# Designing a minibinder for phosphoenolpyruvate guanylyltransferase

The target is phosphoenolpyruvate guanylyltransferase from Actinomycetota.

Target sequence: MTRGQSAGPVCWAVVIPVKDAARGKSRLRGALADDRRAALVRAMALDTIEAARAGDSVAVVIVVSGDVEVTKALAGHDRVRVRPEPVPGPDADPLGTAVDCGLSYARQEMPGTGSAVLLGDLPMLRTAELESALVAAARHPRAFVADAEGTGTTLLTARAGVRPVPAFGPGSAAAHERAGHVRLAVPPASGLRRDVDLPADLVALRGAAIGPRTAALLG

Starting binder: GELQWKIRRARLDLRLARGDVQDTRNLVRRFPGDEKLEQVLRRAKANLRRVERRLARLEREAAQ

Structure prediction before any mutation:
């Protein structure tokens, strides 16, 4: 790769919302003690953030979080910025509020970049998988990658000068598609599609190629 | 060309470096006495100076 040729104007600001680990992954409570669950949530987020930050086309990773330990871990980290988790309005969705906060920051501070929203619970994500998806995403004004089940969304993108229309939550793949985001052809086995939410997902991590912080917790 | 691309990238790096210093100052205020955060702040300031010097060199080269 040459910087002048391969690093042309396609650069991405990648927003990663990370909720407070103490509140995160409630569906894992029966499978893990609270302090071990919080540690795992943080490890998966930090591994996802590093996989994204390492991408040659990624100008910055914008982490939106109120988690003190994540914030301290990322202080001064190369090409990573942490924004405080916003207080949602009385009826607002906290995840959607955090996503909007990160996207607003990206528009204001990263002129001329594309914007992406990436989930923070992808411990199997490899940098090359994200880079390949971002190359494909650049061909469309708006695009997304579904989760492994095909019903959720792990990556949402908009090219420079285009606003994405985020609708994260249950059924988000269909909602993003209805809003004009093109579904990208990414294999279900890709770490970009394999978020961790249920106890069975933890079992699947044994023996998988996962990030080092997550691996250290799983032994 | 290539020089103008390097300048655009260096300007982005400068914006990020300035923000990093400001955010780290805020963290030091929130957690006074935290020696790791103080070290991070010192490194952020050093990085800002490095990026400023690099941009200044590139801009001077472009003016020739």
């Amino acid at each position: 790769m040459t910087r002048g040729q391969s690093a042309g104007p396609v650069c991405w600001a990648v927003v990663i919302p990370v909720k407070d680990a103490a509140r995160g992954k409630s569906r894992l409570r029966g499978a893990l003690a609270d302090d071990r669950r919080a540690a795992l949530v943080r490890a998966m987020a930090l591994d996802t953030i590093e996989a994204a930050r390492a991408g040659d086309s990624v100008a910055v990773v914008i982490v939106v979080s109120g988690d003190v330990e994540v914030t301290k871990a990322l202080a001064g980290h190369d090409r990573v910025r942490v924004r405080p988790e916003p207080v949602p309005g009385p009826d607002a969705d906290p995840l959607g509020t955090a996503v909007d906060c990160g996207l607003s920051y990206a528009r204001q501070e990263m002129p001329g970049t594309g914007s992406a929203v990436l989930l923070g619970d992808l411990p199997m994500l490899r940098t090359a998988e994200l880079e390949s998806a971002l190359v494909a995403a650049a061909r469309h004004p708006r695009a997304f990658v579904a989760d492994a089940e095909g019903t959720g969304t792990t990556l949402l993108t908009a090219r420079a000068g285009v606003r994405p229309v985020p609708a994260f939550g249950p059924g988000s793949a269909a909602a993003h598609e209805r809003a004009g985001h093109v579904r990208l052809a990414v294999p279900p086995a890709s770490g970009l599609r394999r978020d961790v939410d249920l106890p069975a997902d933890l079992v699947a991590l044994r023996g998988a190629a996962i990030g080092p912080r997550t691996a250290a917790l799983l032994g | 060309g290539e020089l103008q691309w390097k300048i655009r990238r260096a300007r982005l790096d400068l914006r990020l470096a300035r923000g990093d210093v400001q955010d780290t100052r805020n963290l030091v205020r929130r957690f006074p006495g935290d020696e790791k955060l103080e070290q991070v702040l010192r490194r952020a300031k050093a990085n800002l100076r490095r990026v400023e010097r690099r941009l200044a060199r590139l801009e001077r080269e472009a003016a020739q």

Every structure and binding outcome here is a computed prediction, with no measurement behind it.

## Along the binder's first helix

Problem: Assess whether W to R at position 5, together with D to T at position 20, damages predicted binding to the target.

Solution: It doesn't; predicted binding is stable. The reference, meaning the best design so far, remains the starting binder. Its W5 rests against the target's loop residues G8 and P9, whereas R5 finds no lasting partner. Farther along the helix, D20 only grazes target G76 and R81, while T20 settles against G76. A gain may be offsetting a loss, but the pair cannot establish that.

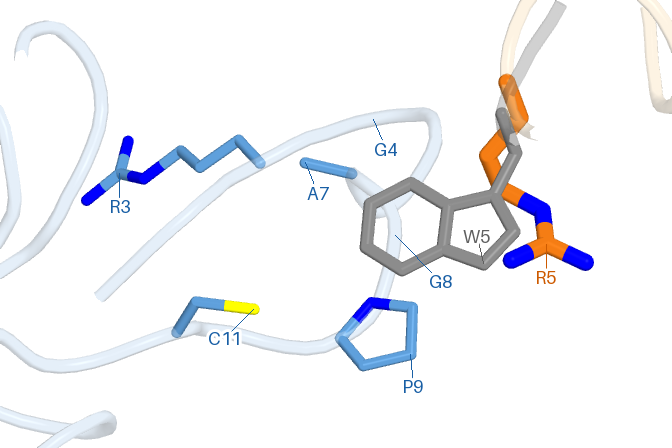
W to R at binder position 5 near target G8 and P9, with the old side chain gray, the new one orange and target residues blue. Each close-up shows one of several predicted models, with close polar atoms joined by dashes; the text goes by what most predictions agree on, which may be fewer bonds.

Problem: Does W to R at position 5, combined with D to W at position 23, improve binding to the target?

Solution: No, it makes predicted binding far worse. In the reference, binder D23 forms salt bridges with target R81 and R83, which tryptophan cannot do, and the mutant has no reliable placement on the target. Since R5 is tolerated alongside T20, suspicion falls on position 23, although that edit is not tested alone.

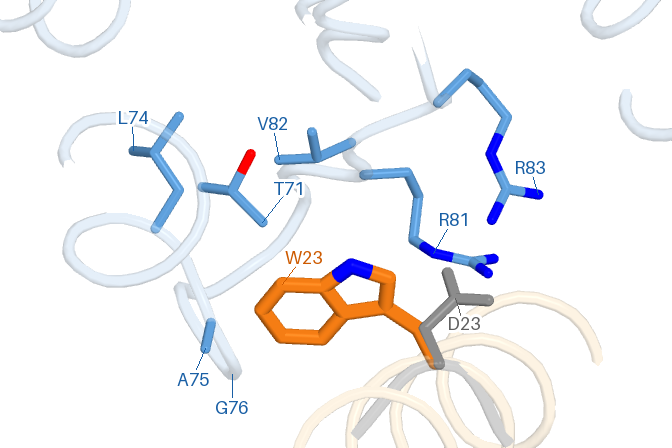
D to W at binder position 23, overlaid on the reference pose, with target R81 and R83.

Problem: Predict the consequence of R to Q at position 9 for target engagement.

Solution: Probably weaker engagement. Binder R9 lies close to target R79, so removing its positive charge might seem to relieve a repulsion. Yet the glutamine mutant cannot be placed with confidence. The reference's contacts do not explain this result.

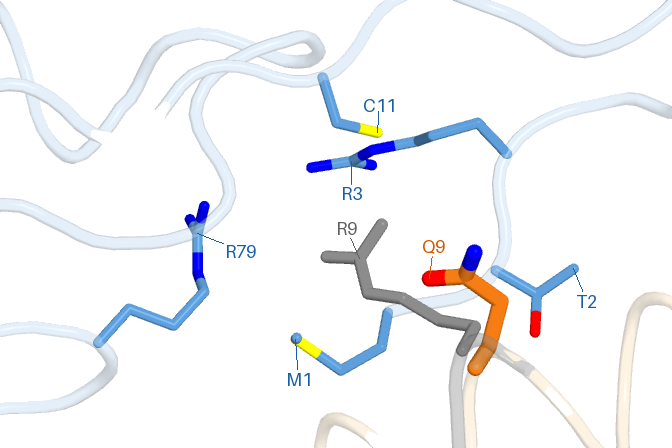
R to Q at binder position 9, with target C11 and R79.

Problem: Assess whether R to K at position 9 damages binding to the target.

Solution: It doesn't; modelled binding is about the same, and the reference keeps R9. Lysine makes no persistent contact with the target, but it preserves the charge that glutamine removes. This suggests that a long, positive side chain is useful here, even with target R79 nearby.

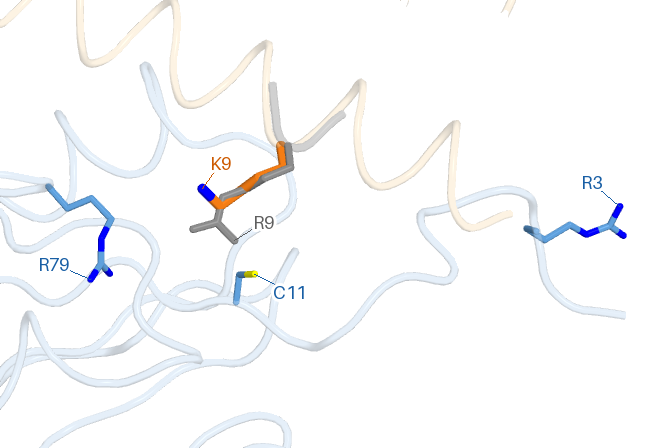
R to K at binder position 9, with target R3, C11 and R79.

Problem: Does W to E at position 5 improve binding to the target?

Solution: No, predicted binding is worse. Binder W5 offers a broad, flat ring to target G8 and P9, a common way to cover proline and exposed backbone. With glutamate, the binder's position becomes uncertain. The tolerated R5 and T20 mutant also lacks the ring, so the negative charge may be part of the cost.

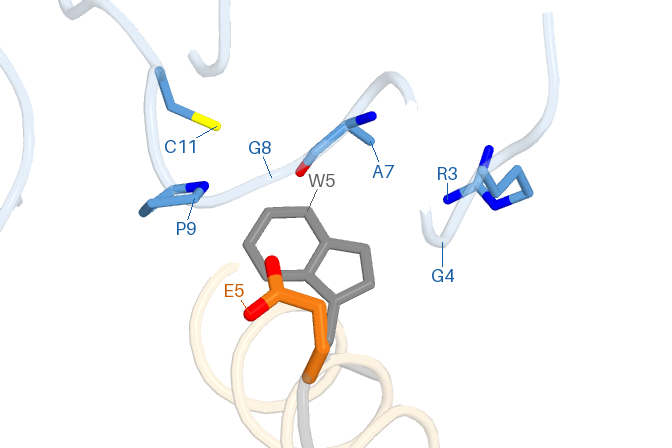
W to E at binder position 5, overlaid on the reference pose, with target G8 and P9.

Problem: Predict the consequence of G to D at position 19 for target engagement.

Solution: Probably much weaker engagement. The backbone of binder G19 hydrogen bonds to R81 on a target strand, and the aspartate mutant yields no convincing complex. An acid beside arginine looks attractive, but target E109 is also close, as are the binder's own D20 and D23. Crowded negative charge is a plausible cause.

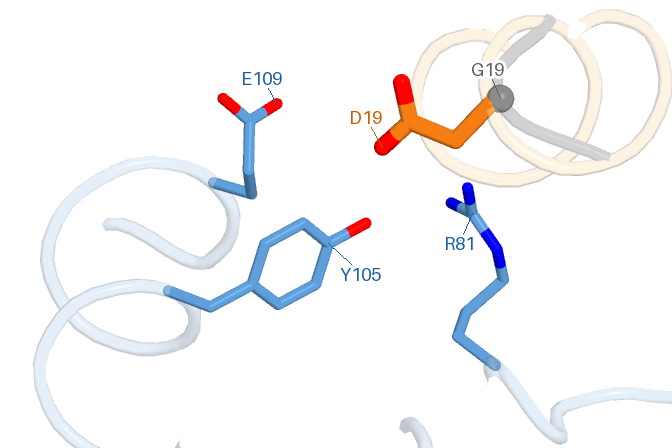
G to D at binder position 19, overlaid on the reference pose, with target R81, Y105 and E109.

## Facing the target's helices

Problem: Assess whether W to Y at position 5, together with L to Y at position 27, damages binding to the target.

Solution: It does; predicted binding suffers. Binder L27, late in the first helix, sits against T71 and A75 on a target helix, while W5 covers target G8 and P9. The double mutant has no dependable bound arrangement. Tyrosine may be too bulky at 27 or cover too little at 5, and the two effects cannot be separated.

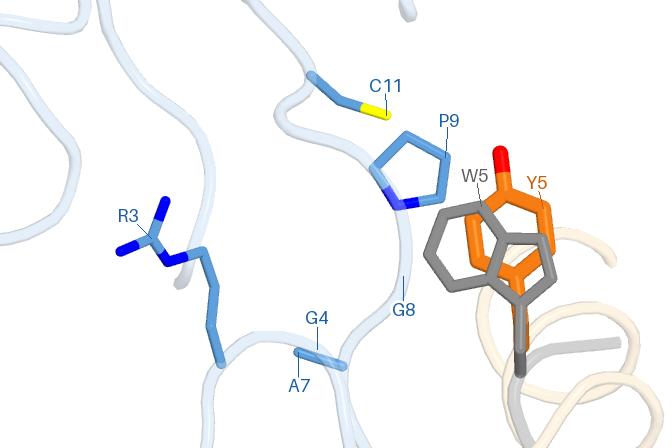
W to Y at binder position 5, with target G8 and P9.

Problem: Does L to K at position 27 improve binding to the target?

Solution: No, it makes computed binding far worse, and the binder's placement is unclear. Target T71 and A75 present small, uncharged side chains whose methyl groups suit leucine. Lysine would probably bring a charge onto this patch with nothing there to balance it.

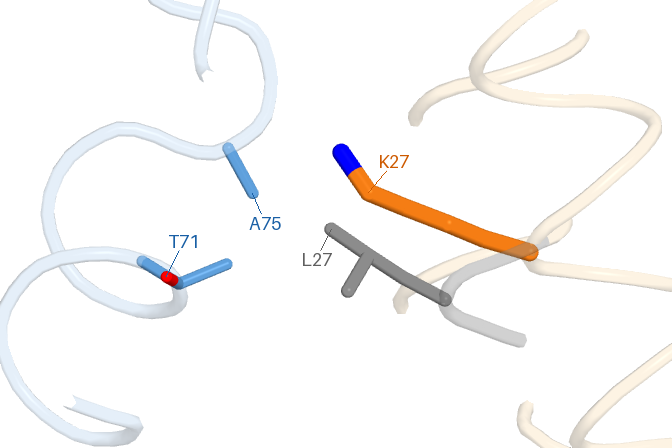
L to K at binder position 27, with target T71 and A75.

Problem: Predict the consequence of G to Y at position 19 for target engagement.

Solution: Probably no change in engagement, so G19 stays. Binder Y19 lies against target R81 and E109 and hydrogen bonds to E109, but binder D23 loses its salt bridge to target R83. These changes may cancel. There is evidently room for a large residue, which points away from size as the trouble with aspartate.

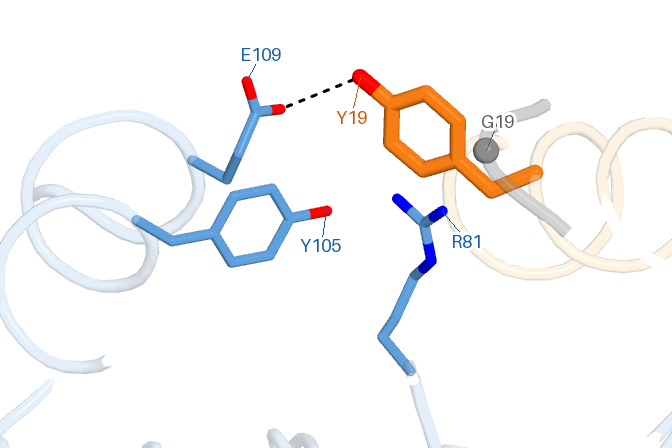
G to Y at binder position 19, with target R81, Y105 and E109.

Problem: Assess whether D to Q at position 34 damages binding to the target.

Solution: It does; predicted binding suffers badly. D34 sits in the loop joining the binder's helices and forms a salt bridge with target K72. Glutamine can hydrogen bond but has no charge to offer, and no trustworthy complex emerges. The lost ion pair is the likely cause, though aspartate may also help shape the loop.

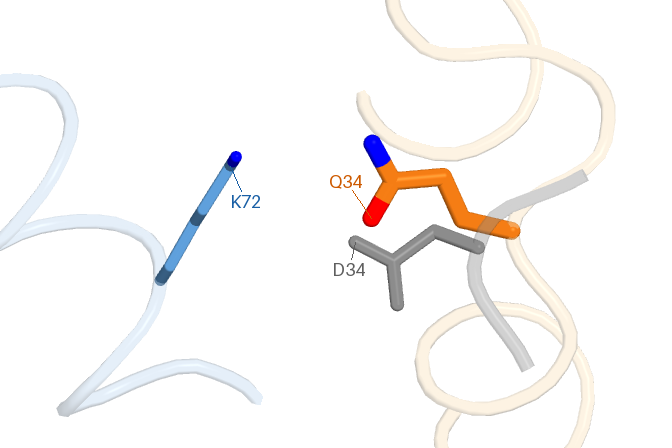
D to Q at binder position 34, with target K72.

## Around the target's A75 and the loop that follows

Problem: Does V to A at position 40 improve binding to the target?

Solution: Yes, predicted binding improves greatly, and this mutant becomes the reference. Position 40, on the binder's second helix, touches target A75 with either side chain. The contact changes lie elsewhere: binder D20 now rests on target G76 and hydrogen bonds to its backbone, and binder R9 reaches target A59, although the bridge from binder D23 to target R83 is lost. Trimming the branched valine may let the whole binder seat better, and alanine also favors helix formation.

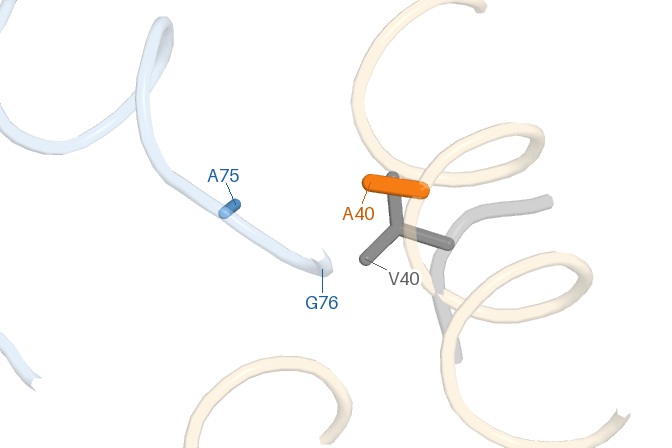
V to A at binder position 40, with target A75 and G76.

Problem: Predict the consequence of D to I at position 20 for target engagement.

Solution: Probably stronger engagement, and I20 joins A40 in the reference. Isoleucine gives up the hydrogen bond to target G76 but spreads across G76, D78, R79 and R81. Binder L27 gains contact with target A75 and binder N47 hydrogen bonds to target D78, while binder R9 leaves target A59. Charged residues have nonpolar stretches too, and covering them seems to be worth more here than the old hydrogen bond.

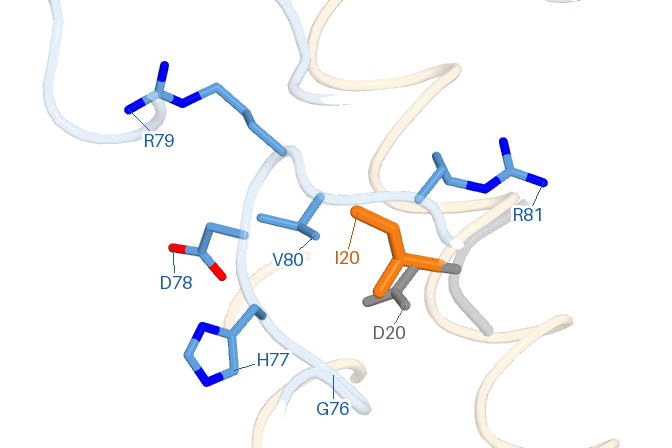
D to I at binder position 20, with target G76, D78, R79 and R81.

## The patch at target M110 and the binder's flanking contacts

Problem: Assess whether L to K at position 12, together with D to S at position 23, damages binding to the target.

Solution: It does; modelled binding falls sharply, leaving no well-defined complex. Both edits are in the binder's first helix. Lysine puts a charge where L12 meets the nonpolar target M110, and serine cannot reproduce the salt bridge from D23 to target R81. Either or both could be responsible.

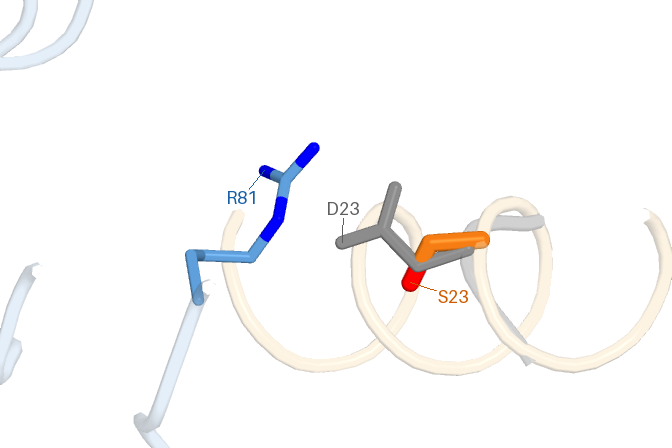
D to S at binder position 23, overlaid on the reference pose, with target R81.

Problem: Does F to I at position 31 improve binding to the target?

Solution: No, the prediction is roughly neutral, and F31 stays. This binder loop residue leans on target V68 and K72. Isoleucine keeps only the K72 contact, and binder L27 slips away from target A75. An aromatic ring appears dispensable if another hydrophobic group can lie along the lysine.

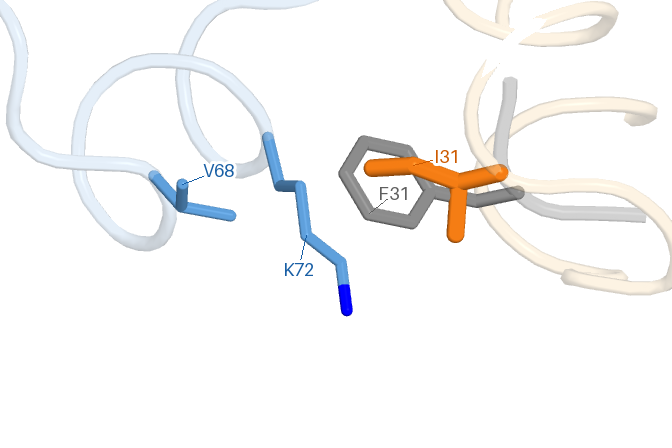
F to I at binder position 31, with target V68 and K72.

Problem: Predict the consequence of L to V at position 16, combined with N to R at position 47, for target engagement.

Solution: Probably stronger engagement, and both edits enter the reference. On the binder's first helix, V16 keeps leucine's contacts with target V60 and M110. On the second, R47 replaces a hydrogen bond to target D78 with a salt bridge. Binder I20 also picks up target V80. The new charge pair is an appealing explanation, but neither edit is tested alone.

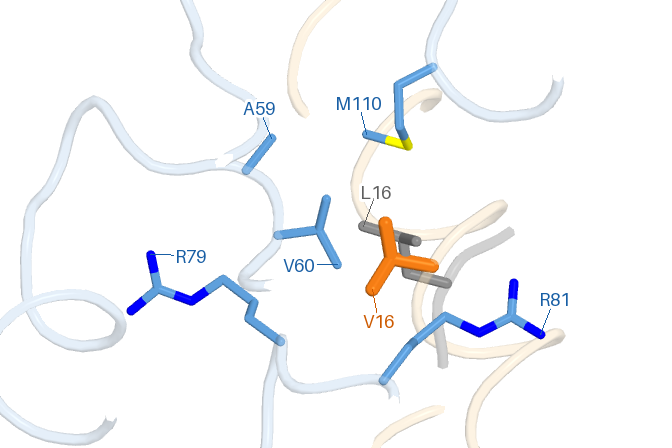
L to V at binder position 16, with target V60 and M110.

Problem: Assess whether F to R at position 31 damages binding to the target.

Solution: It does; predicted binding is far worse, and the mutant cannot be reliably positioned. In the reference, binder F31 lies along target K72. Unlike the tolerated isoleucine, arginine brings a positive charge that probably repels this lysine and could compete with it for binder D34.

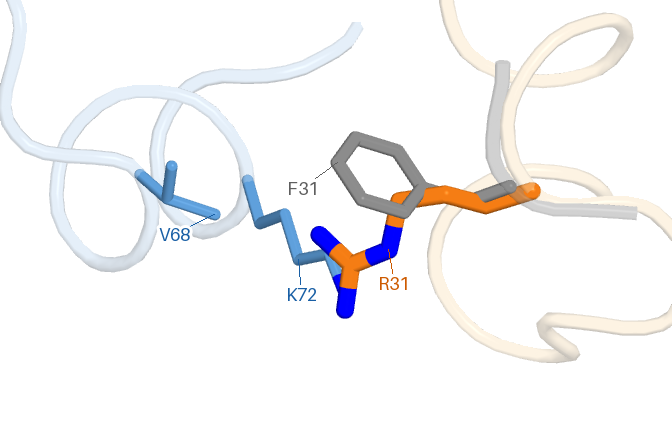
F to R at binder position 31, overlaid on the reference pose, with target V68 and K72.

Problem: Does R to Q at position 9 improve binding when made in the current reference?

Solution: No, it makes predicted binding far worse, with no clear bound arrangement. Binder R9 is still near target R79, but here it also touches target C11 and hydrogen bonds to the backbone of target D56. The shorter, neutral glutamine may be unable to keep these contacts, which could explain why the edit costs more than in the starting binder.

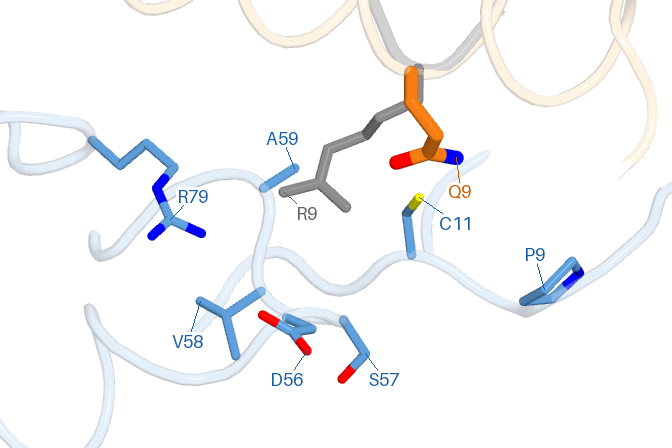
R to Q at binder position 9, overlaid on the reference pose, with target C11, D56 and R79.

## What the target wants from a binder

The best design carries four edits: L to V at position 16, D to I at position 20, V to A at position 40 and N to R at position 47. Its predicted binding is far better than the starting binder's, and its interface is modelled with confidence.

Final binder: GELQWKIRRARLDLRVARGIVQDTRNLVRRFPGDEKLEQALRRAKARLRRVERRLARLEREAAQ

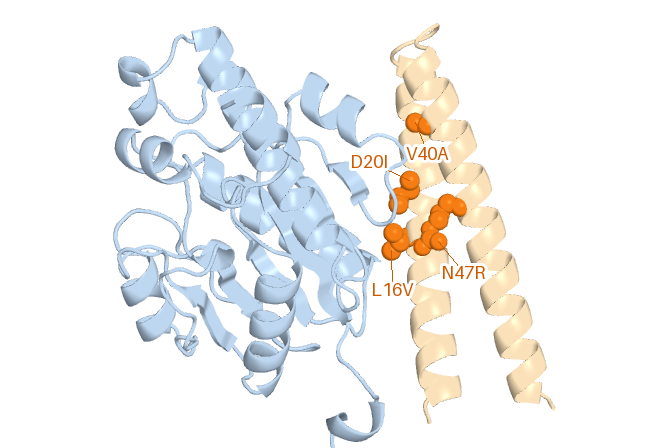
The whole final complex, with the target pale blue, the binder pale orange and side chains that differ from the start as orange spheres.

The predictions favor a nonpolar stripe along the binder's first helix: leucine at 12 and valine or leucine at 16 against target M110, isoleucine at 20 across the target's G76 to R81 stretch, and leucine at 27 on target T71 and A75. They prefer a small alanine to valine at binder position 40, and accept phenylalanine or isoleucine at 31. Binder W5 covers target G8 and P9, though it is replaceable in at least one combination.

Around this core, the predictions favor matched charges: binder D23 with target R81, binder D34 with target K72, and binder R47, tested only alongside V16, with target D78. They also favor a long, positive side chain at binder position 9, despite the like charge nearby.

The edits to avoid, by these predictions, are a positive charge at binder position 27 or 31, an acid at 5 or 19, and glutamine at 9 or 34. Replacing D23 or putting lysine at 12 also looks risky, though that evidence comes only from paired edits.